User: The target is a bacterial PilZ domain-containing protein.

Target sequence: MKEKGKATAGYDKNKIIRQVFRLPIDERDNVSIKINGASYDVINIGTNGVGLLIDSDVPFSVDQPLPSIELHLDKDLLKLKGRVVHVSPREFQLICGIEFITPSKKDAEKIMQFLRRHRESLFGEI

Starting minibinder: MSEELRRVIAELRELKRKIFAEMDKLPDDVYEVVYNIGGSPELTVIEQVQLAMEFLREEGGYDELIELFSQYEAAWRRYEELMAQ

Computed backbone of the complex, before any changes:
Amino acid sequence: MKEKGKATAGYDKNKIIRQVFRLPIDERDNVSIKINGASYDVINIGTNGVGLLIDSDVPFSVDQPLPSIELHLDKDLLKLKGRVVHVSPREFQLICGIEFITPSKKDAEKIMQFLRRHRESLFGEI
Amino acid sequence: MSEELRRVIAELRELKRKIFAEMDKLPDDVYEVVYNIGGSPELTVIEQVQLAMEFLREEGGYDELIELFSQYEAAWRRYEELMAQ
Repeated sequence: MKEKGKATAGYDKNKIIRQVFRLPIDERDNVSIKINGASYDVINIGTNGVGLLIDSDVPFSVDQPLPSIELHLDKDLLKLKGRVVHVSPREFQLICGIEFITPSKKDAEKIMQFLRRHRESLFGEI
Repeated sequence: MSEELRRVIAELRELKRKIFAEMDKLPDDVYEVVYNIGGSPELTVIEQVQLAMEFLREEGGYDELIELFSQYEAAWRRYEELMAQ
């Protein structure tokens, strides 16, 4: 029988160090997305994907491939491929998580540059 | 808002500016870890700062950035005290 022990911090630092942060997005951020020609609301972005808030009748399914993603980050346009990795309810809408598939080095750099420009929320909102 | 709270907010903003300037000097792989720590929703701000300092100490060679984080931690604790009034 294994006794439960916990460090004083109450979190797993290796899990935190290795997870990919998703930056929250709102209307002040110049971010938009088109997937197969349809536009959706972006609620977060990270180096490996985006989160969307979508209407409950939108037919995204887990593991669905998304061969044509157009992501606008400020003045940059990125053309990406992705896969739906989760769909979960939030009140009267759905949250859809999308993972990018093998983004080009140039596109990955544009995402990182965007994240650098929008880092004011790190280490607490003031 | 009290004058002390205004001063602490201004201090936090200046320290954050200096922290980001030092972070811009980091190798990309170190920068990404510190960024992810600072954005982790399951951590409090104090836990984020403490984990960032611990990581940077393990990497070695980042004493100036560690000192800035230490000052930020102290200022954030004072900010929390004032907000709790």

Model: All structures and binding effects here are computed predictions, not experimental measurements.

User: What does Ala52Trp do in the binder's third helix?

Model: It is predicted to diminish binding. Like alanine, tryptophan touches the target's Phe123, but binder Lys16 loses its hydrogen bonds to the backbone of target Glu120, Leu122 and Gly124. The bulky ring probably displaces that segment. The starting sequence remains the working design.

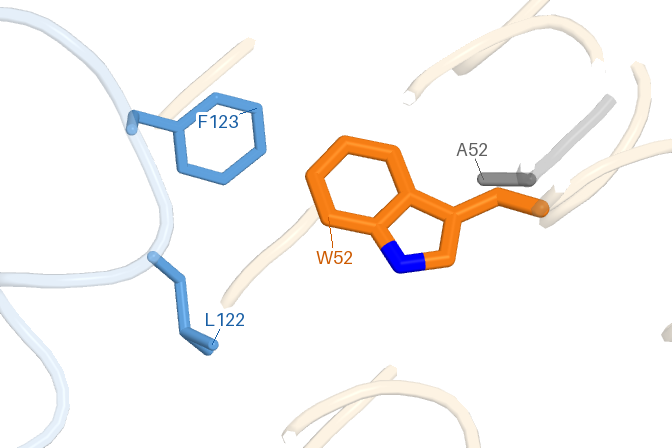
Ala52Trp beside target Leu122 and Phe123, with the old side chain gray, the new one orange and target residues blue. Throughout, dashed lines are the polar contacts of just the one model drawn; only those that persist from model to model count as bonds in the text.

User: And Glu47Gln, in the same helix?

Model: Predicted binding holds steady. Either side chain rests against target Tyr11, suggesting that this contact needs no charge. The change is not kept.

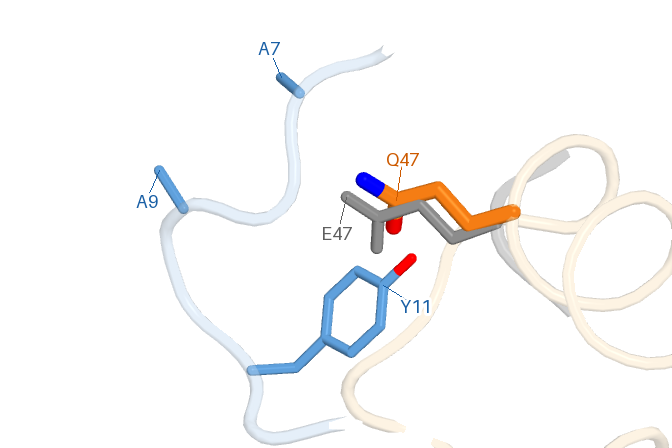
Glu47Gln near target Ala9 and Tyr11.

User: What about combining Asp28Asn, in helix two, with Glu47Gln and Ala52Thr?

Model: Together they are predicted to boost binding, and this becomes the working design. Asp28 only grazes target Arg116, whereas Asn28 hydrogen-bonds to Arg116 and Glu109 and lies against Met112. A neutral amide plausibly suits these oppositely charged neighbors. Gln47 and Thr52 retain the contacts with target Tyr11 and Phe123, and the backbone of binder Met23 and Leu26 now bonds to Arg116. No single change can take the credit.

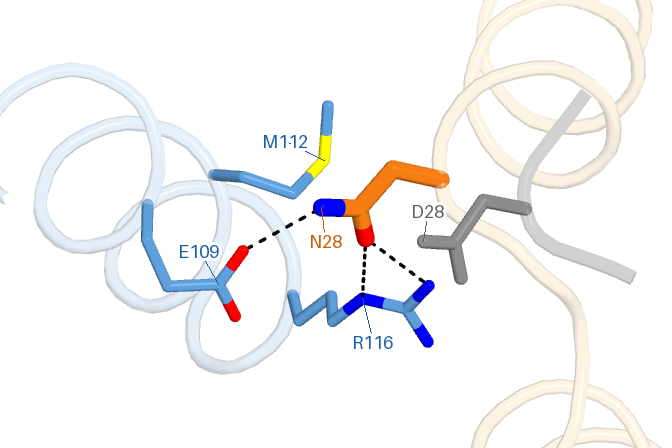
Asp28Asn with target Glu109, Met112 and Arg116.

User: How do Tyr31His and Gly38His in helix two fare with Tyr72Arg in helix four?

Model: This candidate is predicted to diminish binding sharply. His31 keeps little of tyrosine's packing against target Met112 and Arg116. His38 touches target Phe123 but loses glycine's backbone hydrogen bond to it, and Arg72 bonds to the target backbone at Ile126 instead of Phe123. Any of these could contribute, and none is kept.

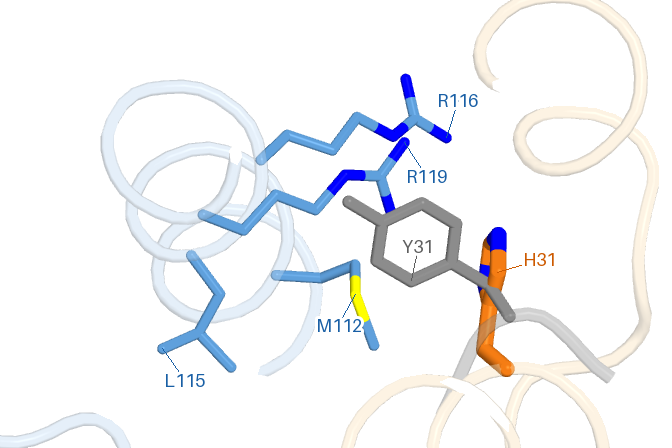
Tyr31His near target Met112, Arg116 and Arg119.

User: What happens with Glu42Leu, in the loop before helix three?

Model: No real difference in binding is predicted. Both residues lean on target Ile16, and the greasier leucine finds no new partner. Glu42 stays.

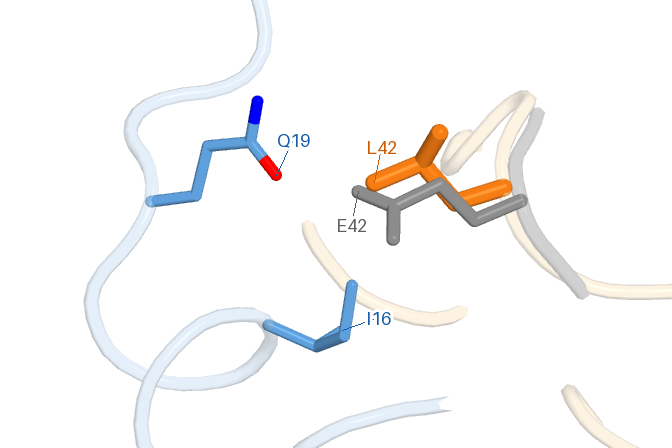
Glu42Leu beside target Ile16 and Gln19.

User: And Met23Gln, in the first helix?

Model: The change is predicted to diminish binding, so Met23 stays. Glutamine hydrogen-bonds to target Arg119, but the backbone bonds from binder positions 23 and 26 to Arg116 disappear. Binder Asn28 also loses target Glu109 and Met112, so the new bond seems to come at its neighbors' expense.

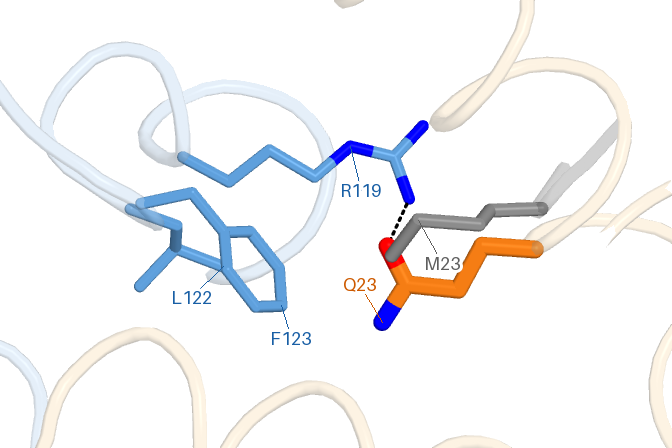
Met23Gln with target Arg119, Leu122 and Phe123.

User: What does Gln48Leu do in helix three?

Model: It leaves predicted binding about level and is not adopted. Leucine sits against target Phe123 as glutamine does. The backbone bonds to target Arg116 vanish here too, so their loss alone need not be costly.

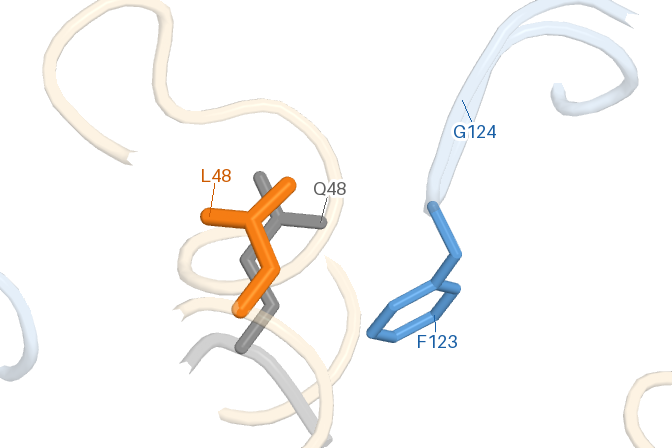
Gln48Leu beside target Phe123 and Gly124.

User: What if Gln47Glu restores the original residue?

Model: Binding is predicted to be essentially unchanged, with the contact to target Tyr11 intact. Position 47 therefore probably contributes little to the combined gain seen earlier. The working design keeps Gln47.

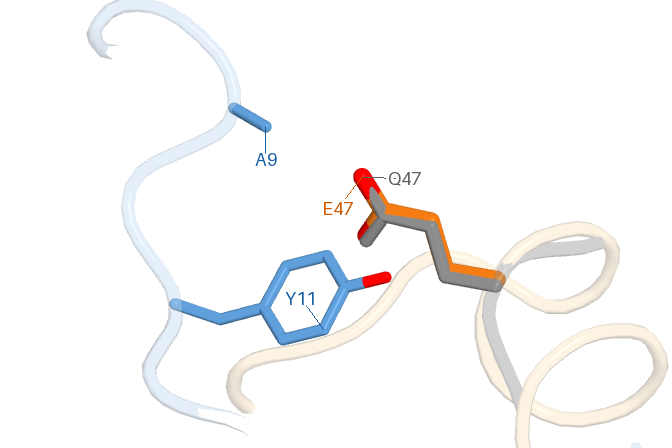
Gln47Glu near target Ala9 and Tyr11.

User: How about Ile9Tyr and Arg13Ile in helix one, plus Leu43Val in the loop?

Model: The set has little predicted effect on binding. Positions 9 and 13 still meet target Ile126, and Val43 covers target Tyr11 and Ile16 as leucine does. These contacts appear tolerant, but the changes are left behind.

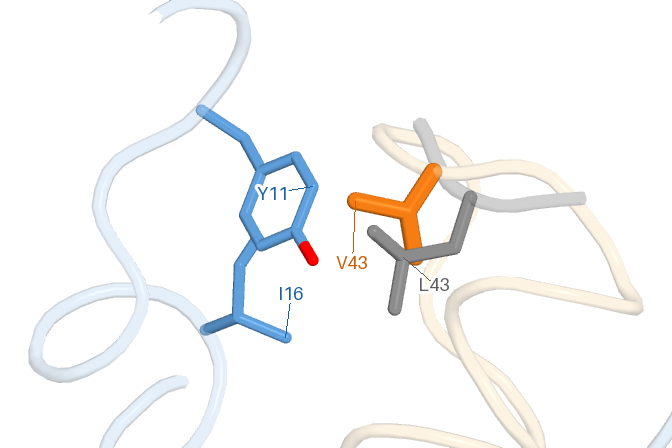
Leu43Val with target Tyr11 and Ile16.

User: What comes of Tyr35Asp, in helix two?

Model: Aspartate is predicted to diminish binding. Tyrosine nestles against target Phe21, Leu115 and Leu122 and hydrogen-bonds to the backbone of His118, while aspartate reaches only Leu122. A short, charged group seems ill suited to this hydrophobic patch, and it is dropped.

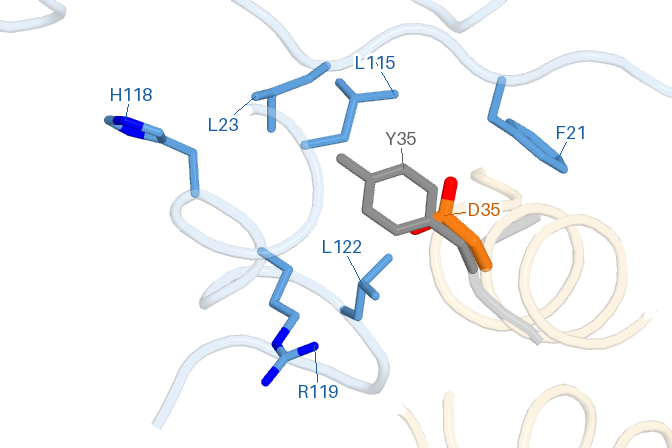
Tyr35Asp among target Phe21, Leu115, His118 and Leu122.

User: And Lys16His, in helix one?

Model: It is predicted to diminish binding severely, and Lys16 stays. Lysine hydrogen-bonds to the backbone of target Glu120, Leu122 and Gly124. With histidine, the complex cannot be placed reliably, so its contacts are unknown. The shorter, mostly neutral ring probably cannot replace lysine's long, positively charged arm.

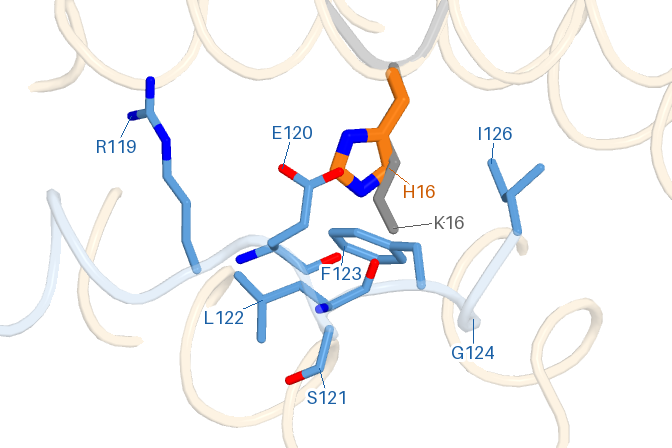
Lys16His, laid onto the earlier design's pose, near target Glu120, Leu122 and Gly124.

User: What about Tyr31Thr, in helix two?

Model: This candidate is predicted to diminish binding and is set aside. Tyrosine lies against target Met112 and Arg116, while threonine makes no lasting contact with the target, presumably for lack of reach.

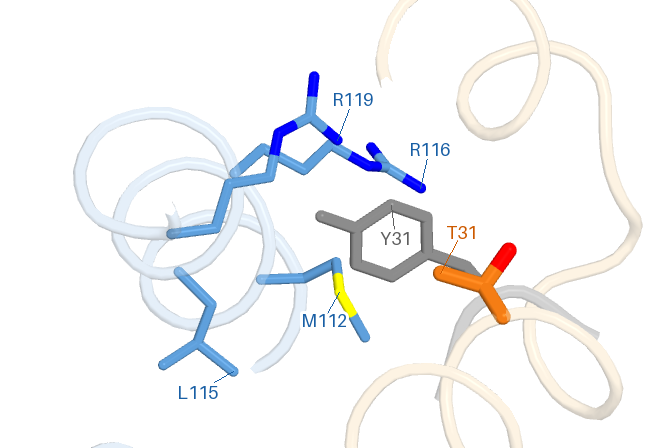
Tyr31Thr near target Met112, Leu115 and Arg116.

User: How does Tyr35Asn fare?

Model: Asparagine is predicted to diminish binding, so it is not kept. Of tyrosine's target partners, only Phe21 remains. Since this neutral residue falls short as aspartate does, small size and polarity look like the problem, beyond charge alone.

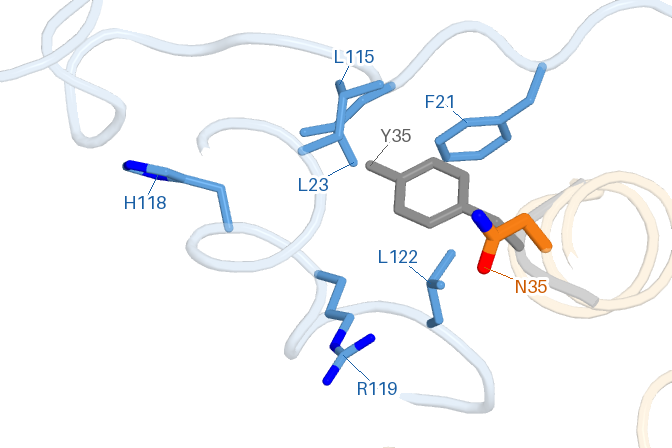
Tyr35Asn among target Phe21, Leu115, His118 and Leu122.

User: And Tyr35Met?

Model: Methionine is predicted to boost binding substantially, and it joins the working design. It gives up the hydrogen bond to target His118 but keeps Phe21, Leu115 and Leu122 and adds Met112. Nearby, binder Asn36 and Ile37 gain contact with target Ile17. A long, flexible, nonpolar chain probably fits this patch better than a rigid ring or a short polar group.

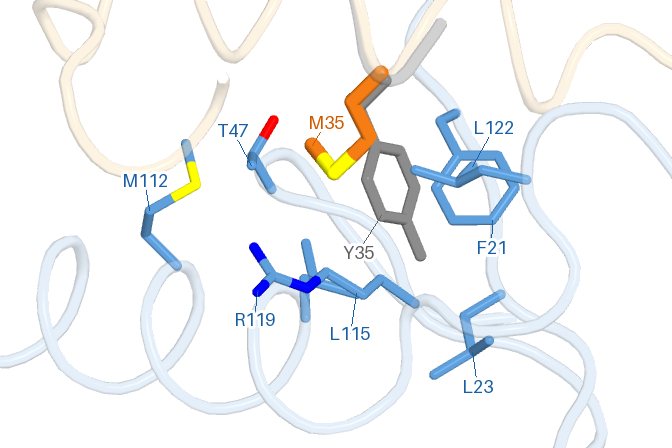
Tyr35Met among target Phe21, Met112, Leu115 and Leu122.

User: What do Ile9Val, Glu32Ser and Leu51Phe do together, across the first three helices?

Model: They are predicted to diminish binding greatly, and none is retained. Val9 only brushes target Ile126. Ser32 loses glutamate's hydrogen bond to target Thr47 and its contact with Met112. Phe51 still touches target Lys13 but trades Ile16 for Tyr11. The damage cannot be assigned to any one change.

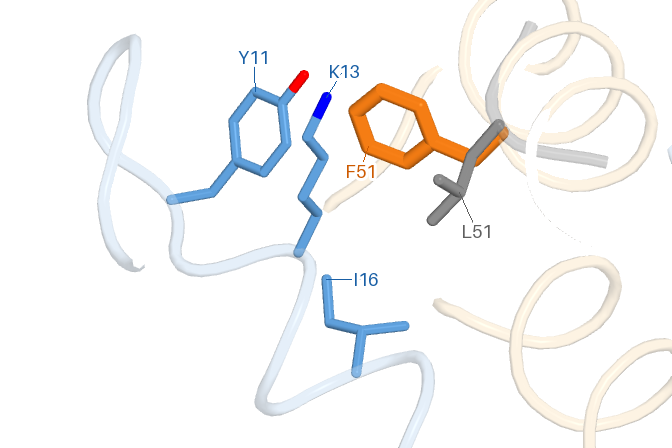
Leu51Phe with target Tyr11, Lys13 and Ile16.

User: What about Tyr72Phe, in helix four?

Model: Removing the hydroxyl is predicted to boost binding, and Phe72 enters the working design. The hydrogen bond to the backbone of target Phe123 goes, but the rings stay in contact, and binder Lys16 now also touches Phe123. A purely nonpolar ring may let this cluster settle more snugly.

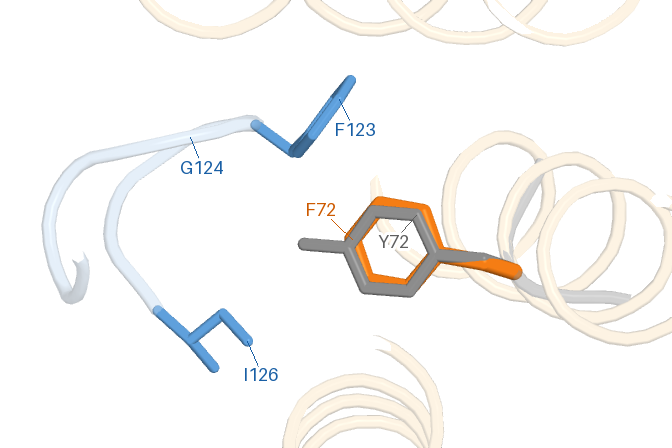
Tyr72Phe beside target Phe123, Gly124 and Ile126.

User: Which design is best overall?

Model: The one carrying Asp28Asn, Tyr35Met, Glu47Gln, Ala52Thr and Tyr72Phe. It is predicted to bind far better than the starting design, with a confidently modelled interface.

Its sequence: MSEELRRVIAELRELKRKIFAEMDKLPNDVYEVVMNIGGSPELTVIQQVQLTMEFLREEGGYDELIELFSQFEAAWRRYEELMAQ

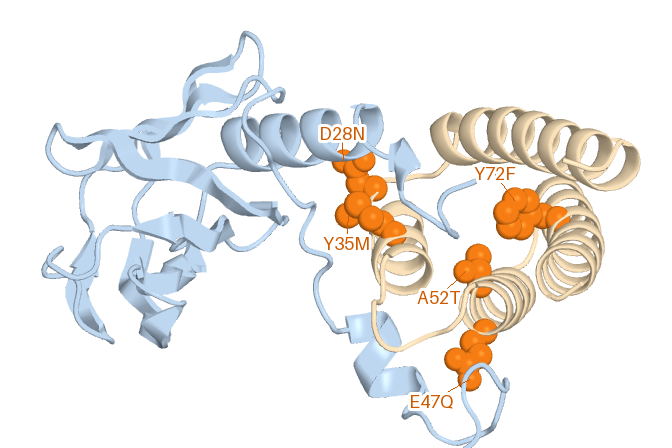
The whole final complex, with the target pale blue, the binder pale orange and side chains that differ from the start as orange spheres.

User: What does this target want from a binder?

Model: The predictions favor a firm hold on the target's tail. Binder Lys16 bonds to its backbone, while Val34, Val45, Thr52, Phe69 and Phe72 surround target Phe123. Position 72 does best with a nonpolar ring, and position 52 seems to need a modest side chain.

They also favor long, hydrophobic Met35 against target Phe21, Leu115 and Leu122, large Tyr31 against Arg116, and methionine over glutamine at 23. Asn28 looks well matched to target Glu109 and Arg116, though it is never changed alone. Binder positions 42, 47 and 48 tolerate the alternatives tried.

The predictions argue against histidine at 16, tryptophan at 52, threonine at 31 and short polar residues at 35. Changes grouped in a losing candidate, such as Gly38His or Glu32Ser, deserve caution, although their individual effects are unknown.